# Side-chain substitutions in a nanobody against an Arcobacteraceae helix-turn-helix protein

A loop aspartate, flanked by two other acidic residues and followed by a hydrophobic stretch, marked the site studied on this helix-turn-helix domain-containing protein from Arcobacteraceae. All structures and binding effects described here were computed rather than measured.

Target sequence: MNVNFECLEKIPEIYNLLLLLQNEVKNKIEKRWLTTEELSVYIGYSKESIKNFIKDDELILNYHYYKKDRKNIFDKNAIDKWIMQDSNKNNTNNNDFIVNKLLNIAA

Starting nanobody: QVQLVESGGALVQPGGSLRLSCAASGFTSDIYVMKWYRQAPGKEREWVAGIHSTDNSPSYEDSVEGRFTISRDDARNTVYLQMNSLKPEDTAVYYCTKREWPRESGGAETYWGQGTQVTVSS

Predicted structure:
């Protein structure tokens, strides 16, 4: 029987790499609070787009984000839910007005 | 389903005051944005004022700032627009809208009222 023991000698190195990977995964999974810059990288929108989402009431203070020391701190869990929502249901003021007129809801 | 009912619209003289109410019924959320819009005959609907349930910073369109005050009564699920120093150019149908975020989902829902007529005329 010809057994290659060289692979057995690598077990401690593999174990240490797994521990390092486990820590990195845990740290990434546990990062909940994002700055505007980190959010921009996370969801792939520019910082200006994020500022517009706040202005247009897509992201709500004390629900999606919080102000701390004059900075916006975003809740990653709330952002994930917001991303998964159909953004095409994003009614602009003009769209809402036209729909109400056509459906005669305001009458 | 949420329904919004505006009330308080009337005919008033210039310089007068009115308070509009927007009462919500049905299952409502405590996380919302409420806005008032108005539309004069032959003109497009324009934003007037807004308030977020999650903070206390109301906002106003420039021409009404200092004259109009938006406020809320969460116990009655009602938002008010106090309109003072009314001018003929404030004549319009006033609509409330409410966008709600349920705590258990990320989906937002938007509701509109039927409107209430405000007429400022001598």
């Amino acid at each position: 029987m010809n057994v290659n023991f060289e692979c057995l000698e690598k077990i401690p190195e593999i174990y240490n790499l797994l521990l390092l990977l486990q820590n990195e995964v845990k740290n990434k999974i546990e990062k909940r609070w994002l700055t505007t810059e980190e959010l921009s990288v996370y969801i792939g929108y520019s910082k200006e787009s994020i500022k517009n989402f706040i202005k247009d009431d897509e992201l709500i203070l004390n629900y999606h984000y919080y102000k701390k020391d004059r900075k916006n701190i975003f809740d990653k869990n709330a952002i994930d839910k917001w991303i998964m929502q159909d953004s095409n249901k994003n009614n602009t003021n003009n769209n809402d007005f036209i729909v109400n007129k056509l459906l005669n809801i305001a009458a | 389903q949420v329904q919004l009912v505006e009330s308080g619209g009337a005919l008033v003289q210039p310089g007068g005051s009115l308070r509009l109410s927007c009462a919500a019924s049905g299952f409502t959320s405590d996380i919302y944005v409420m806005k008032w819009y108005r539309q004069a005959p032959g003109k497009e609907r324009e934003w007037v004022a807004g308030i977020h349930s999650t903070d206390n910073s109301p906002s106003y369109e420039d021409s009404v700032e200092g004259r109009f005050t938006i406020s809320r009564d969460d116990a009655r699920n009602t938002v008010y627009l106090q309109m003072n120093s009314l001018k003929p150019e404030d004549t319009a149908v006033y609509y409330c809208t409410k966008r709600e975020w349920p705590r258990e989902s990320g989906g937002a829902e938007t509701y509109w009222g039927q409107g209430t007529q405000v007429t400022v005329s001598s």

Numbering runs sequentially along each chain and follows no antibody scheme. In the starting model, binder residues V33, K35 and H52 surrounded target D57, while binder R99 paired with target E58. Binder I31, T54, D55, W101 and P102 met the target loop from I60 to H64. Each round modified the best design so far.

## Round 1: H52R+W101Y

H52R+W101Y, in CDR2 and CDR3, was predicted to bind more tightly than the start. Position 52 exchanged a hydrogen bond to target D57 for packing against I60 and L61. Like the tryptophan, Y101 lay against target I60 and H64, but it left Y63 and hydrogen-bonded to the D57 backbone. The pose shifted, and neither substitution could be credited alone. Both were carried forward.

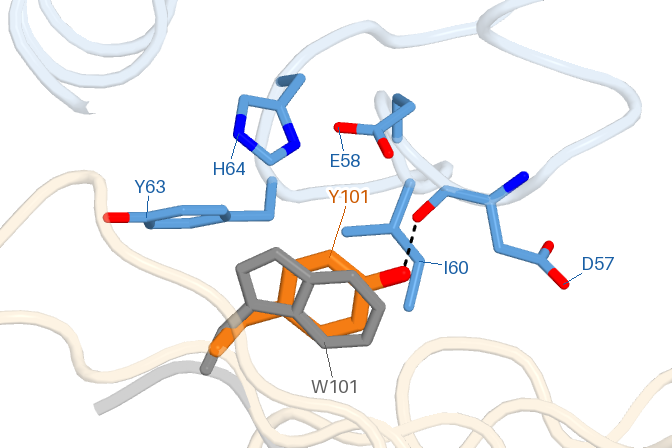
W101Y, with the old side chain in gray, the new one in orange, and target D57, E58, I60, Y63 and H64 in blue. The close-ups each come from a single predicted structure, whose polar contacts are dashed; the text goes by what most predictions agree on, which may be fewer bonds.

## Round 2: K35R

K35R, in CDR1, was expected to hurt and was not kept. The lysine had formed a salt bridge with target D57. Arginine preserved the charge, but the variant had no reliable pose to explain the loss.

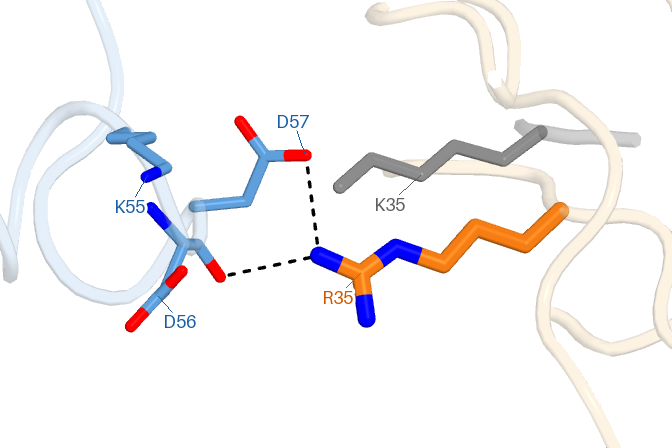
K35R beside target K55, D56 and D57.

## Round 3: R52L+R99A

R52L+R99A gave a large predicted loss and was dropped. Binder R52 had rested on target I60 and L61, while R99, in CDR3, had engaged D57 and formed a salt bridge with E58. The variant could not be placed with confidence, but removing two positive charges plausibly suited this acidic site poorly.

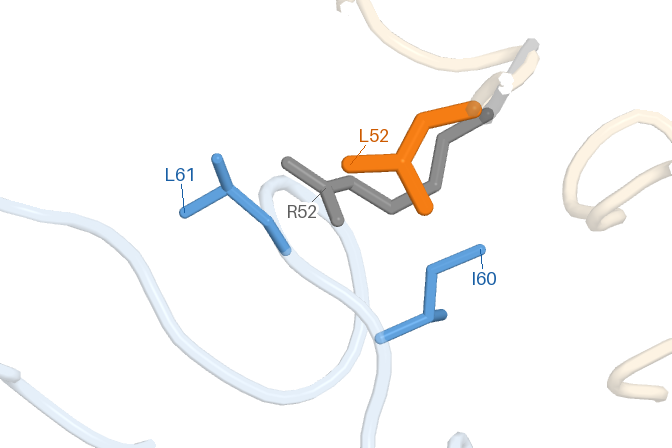
R52L near target I60 and L61, with the variant laid onto the earlier pose.

## Round 4: T54L

With T54L in CDR2, the nanobody was predicted to bind more weakly, so threonine stayed. T54 had hydrogen-bonded to the target L61 backbone and, through its own backbone, to N62. Leucine's lack of a hydroxyl may have mattered, although no dependable pose emerged.

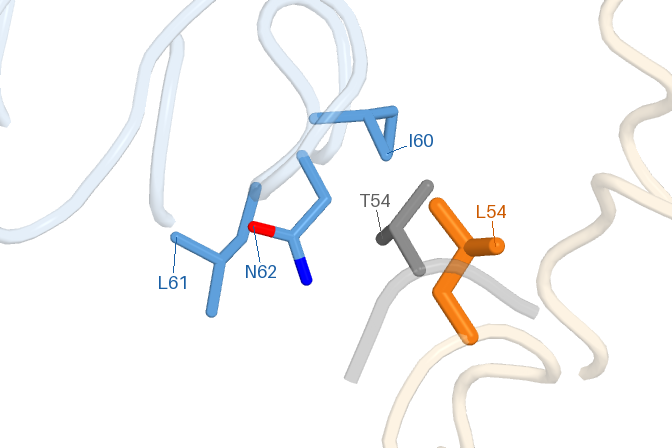
T54L beside target I60, L61 and N62.

## Round 5: K35S+R52K

K35S+R52K was expected to be a much weaker binder and was set aside. Serine, short and neutral, could not replace the salt bridge from K35 to target D57, and lysine lacked arginine's flat end for packing near target I60 and L61. With the pose uncertain, either explanation remained an inference.

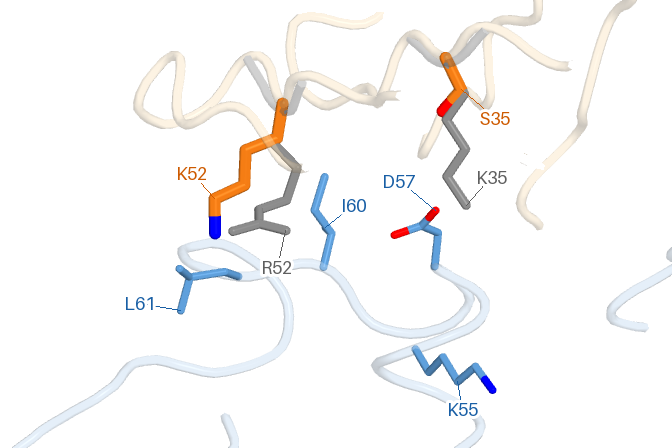
K35S+R52K laid onto the earlier pose, with target K55, D57, I60 and L61.

## Round 6: Y101F

Y101F brought a predicted loss, and tyrosine was retained. Phenylalanine still lay against target I60 and H64 and added Y63, but lost the hydrogen bond to the D57 backbone. In the shifted pose, binder R52 left target L61 and gained a salt bridge with D57. That this did not compensate suggested that the tyrosine hydroxyl was valuable.

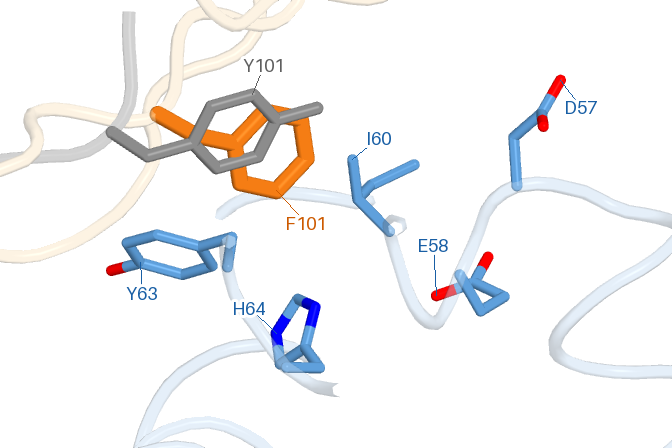
Y101F among target D57, E58, I60, Y63 and H64.

## Round 7: R99Y

R99Y was predicted to bind far more weakly and was discarded. Arginine had supplied a hydrogen bond to the target D57 backbone and a salt bridge with E58. No trustworthy pose was obtained, but together with round 3 the result pointed to a need for a long, positive side chain here.

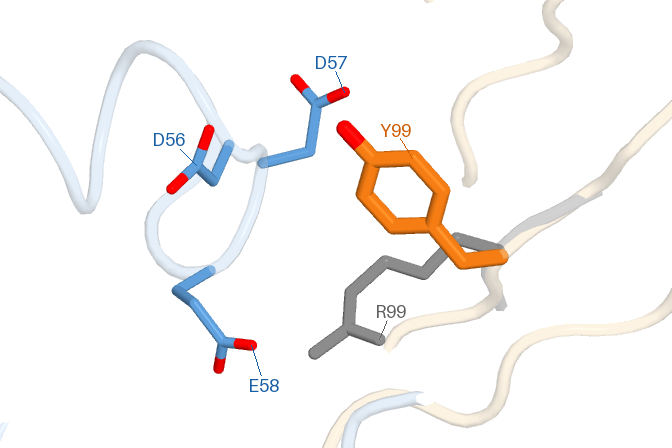
R99Y laid onto the earlier pose, with target D56, D57 and E58.

## Round 8: A108S

A108S, in CDR3, was expected to help and was carried forward. Alanine had made no consistent contact, and serine only grazed target K89. Elsewhere, binder R99 gained a hydrogen bond to the target D56 backbone, while binder I31 left target I60. The benefit may therefore have been indirect.

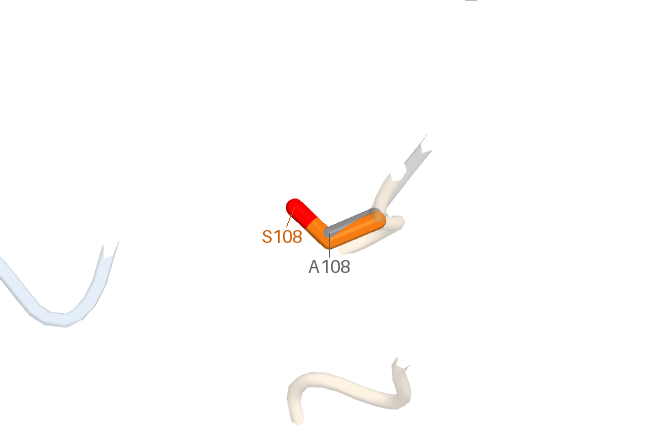
A108S, with the old binder laid onto the new pose and no target residue close enough to draw.

## Round 9: K35R+Y101F

K35R+Y101F produced a large predicted loss and was not adopted. R35 kept the salt bridge with target D57 and added a hydrogen bond to the D56 backbone, but F101 again lost its bond to D57. The pose moved, and binder R103 lost a backbone hydrogen bond to target Y63. Each substitution had already been unfavorable alone.

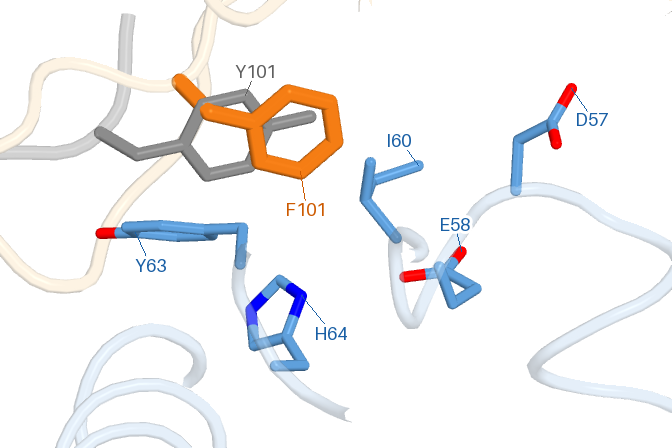
Y101F with target D57, E58, I60, Y63 and H64.

## Round 10: K35R+G107Y

K35R+G107Y was expected to hurt considerably and was rejected. The salt bridge with target D57 survived, and Y107 in CDR3 packed against target Q85 and K89, where glycine had only brushed Q85. However, binder R99 and R103 lost their hydrogen bonds to target D56 and Y63, respectively. Replacing a flexible glycine may have strained the loop, although that substitution was never tested alone.

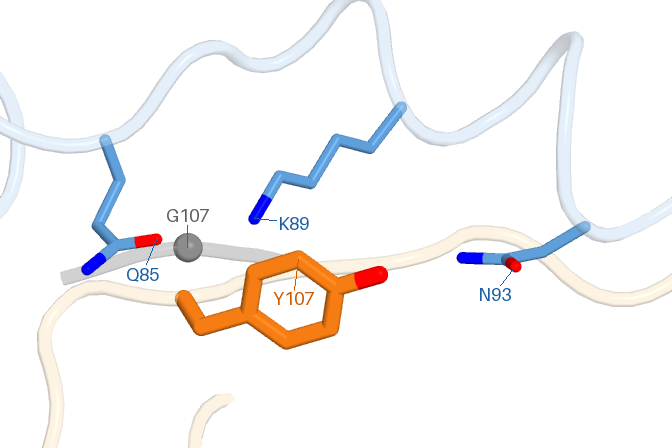
G107Y beside target Q85, K89 and N93.

## Round 11: D55W+T110R

D55W+T110R, in CDR2 and CDR3, was predicted to bind much more weakly and was dropped. Tryptophan rested on target L61 as aspartate had. Position 110, previously without a stable contact, gained a salt bridge with target D57 and a hydrogen bond to the D56 backbone. The pose shifted and binder R103 lost its bond to target Y63, but the contacts did not explain so large a decline.

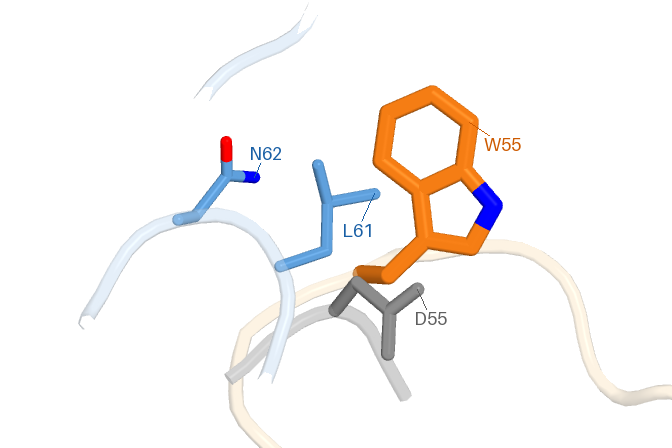
D55W beside target L61 and N62.

## Round 12: T54F

T54F was expected to be a weaker binder and was not kept. The ring packed against target I60 and L61, but both hydrogen bonds made by T54 disappeared, and other contacts rearranged as the pose moved. As with leucine, hydrophobic bulk seemed a poor exchange for a small polar side chain.

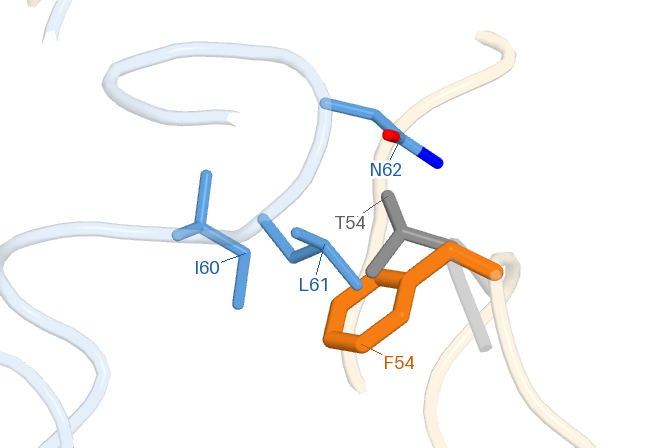
T54F with target I60, L61 and N62, the old binder laid onto the new pose.

## Round 13: S108F

S108F led to a predicted loss, so serine stayed. Whereas serine had skimmed target K89, phenylalanine lay against E58 in an altered pose. Binder R99 lost its salt bridge with that glutamate, suggesting that the ring had displaced a useful charge pair.

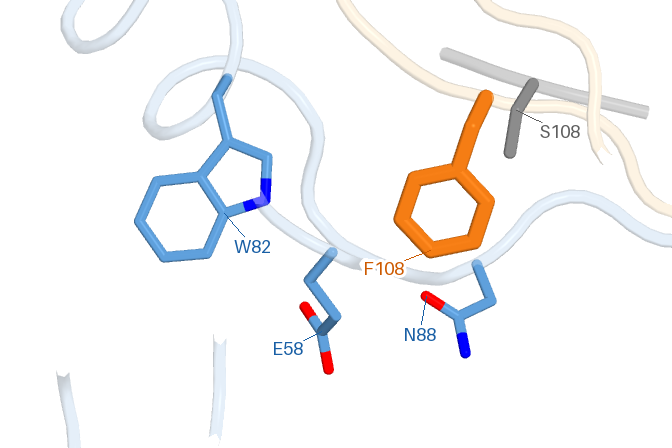
S108F near target E58, W82 and N88.

## Round 14: P102Y

P102Y, in CDR3, yielded a predicted gain and was carried forward. Both proline and tyrosine made only marginal contact with target Y63. As the pose shifted, however, binder Y101 and R103 packed against Y63, and the R103 backbone switched its hydrogen bond from Y63 to target K81. Removing proline's constraint may have let its neighbors settle more favorably.

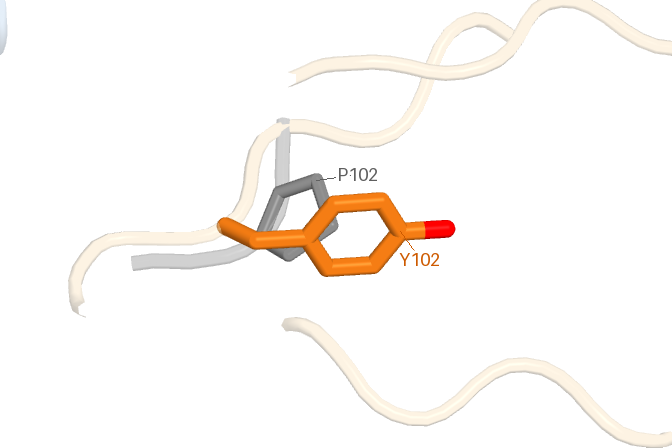
P102Y, with no target residue near enough to draw.

## Round 15: K35R

K35R left predicted binding about unchanged, and lysine was retained. Either side chain formed the salt bridge with target D57, although the pose shifted. The contrast with round 2 suggested that tolerance for arginine depended on the rest of the binder.

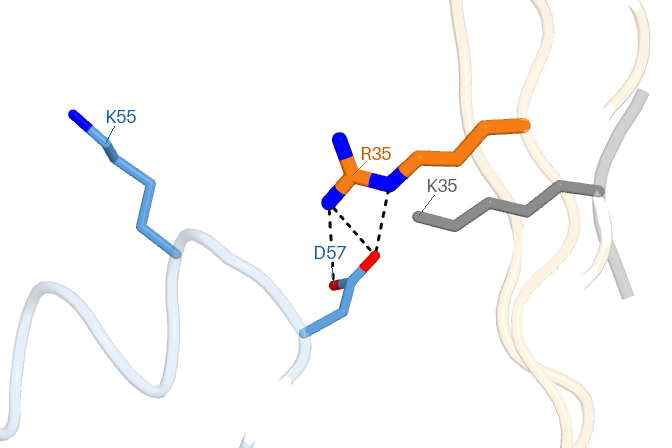
K35R beside target K55 and D57.

## Round 16: R52H+Y111W

R52H+Y111W was predicted to bind more tightly, and both substitutions were kept. The restored histidine traded packing on target I60 and L61 for a hydrogen bond to D57. In CDR3, position 111 left target T92 and N95 and only grazed F97. In the new pose, binder T54 met target I60 and the Y102 backbone bonded to target Y63, while Y101 left target H64. The two substitutions' contributions could not be separated.

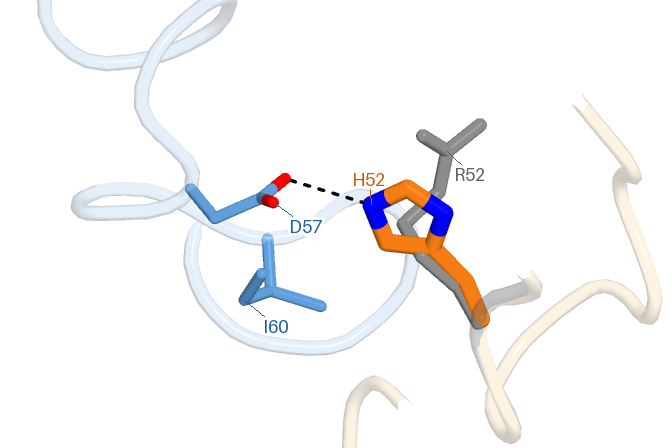
R52H with target D57 and I60, the old binder laid onto the new pose.

## Round 17: S108V

S108V was expected to hurt and was set aside. The pose moved, and a glancing contact with target N88 became one with K89, which explained little. Serine had now fared better than three nonpolar residues, perhaps because the position was largely exposed to solvent.

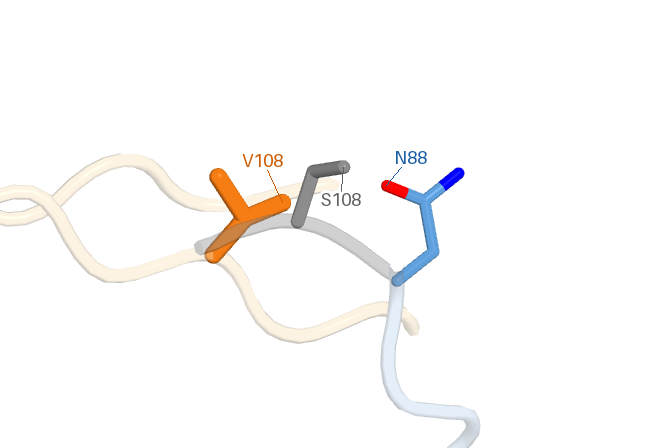
S108V near target N88.

## Round 18: V33Y+T110Q

V33Y+T110Q was expected to be a far weaker binder and was discarded. In CDR1, Y33 lay against target D57 as valine had, while position 110 remained peripheral, near target N91. The pose shifted, binder H52 lost its hydrogen bond to D57, and binder T54 and D55 lost packing on target I60 and L61, although new packing appeared elsewhere. Crowding by tyrosine was plausible, but T110Q may also have contributed.

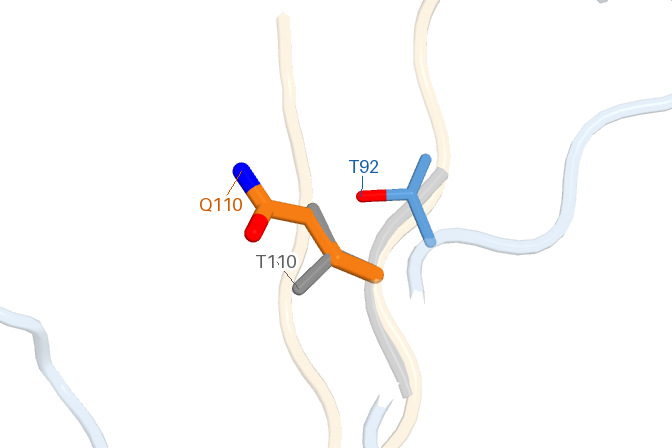
T110Q near target T92, with the old binder laid onto the new pose.

## What the predictions favored

The best design came from round 16 and differed from the start by W101Y+P102Y+A108S+Y111W. It was predicted to bind far more tightly than the start, with moderate confidence in its modelled interface.

Final nanobody: QVQLVESGGALVQPGGSLRLSCAASGFTSDIYVMKWYRQAPGKEREWVAGIHSTDNSPSYEDSVEGRFTISRDDARNTVYLQMNSLKPEDTAVYYCTKREYYRESGGSETWWGQGTQVTVSS

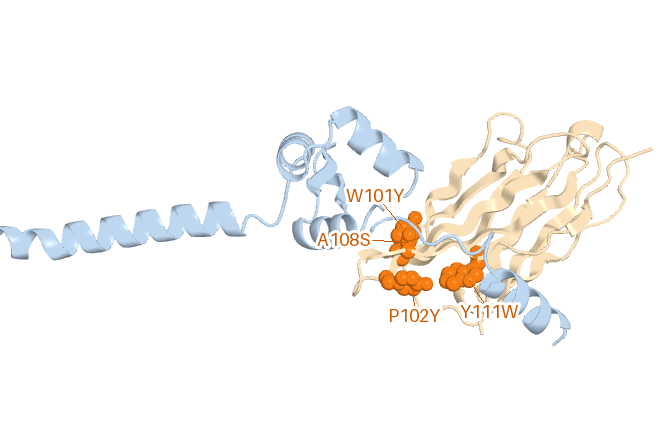
The final complex, with the target in pale blue, the binder in pale orange and side chains that differ from the start as orange spheres.

At target D57 and E58, the predictions favored positive charge and hydrogen-bond donors: lysine at binder position 35, arginine at 99, and a tyrosine at 101 whose hydroxyl could reach the D57 backbone. Binder V33 and H52 completed this cluster, although neither was tested alone. Along target I60 to Y63, the favored arrangement was a small hydrogen-bonding threonine at binder position 54, with packing from I31, D55, Y101 and R103. Within CDR3, tyrosine was preferred to proline at 102, and serine to nonpolar residues at 108.

The predictions argued against removing the charge at 99 and probably at 35, dropping the hydroxyl at 101, or placing hydrophobic bulk at 54 or 108. Arginine at 35 was at best neutral, and new contacts from large side chains generally failed to offset the loss of existing polar ones.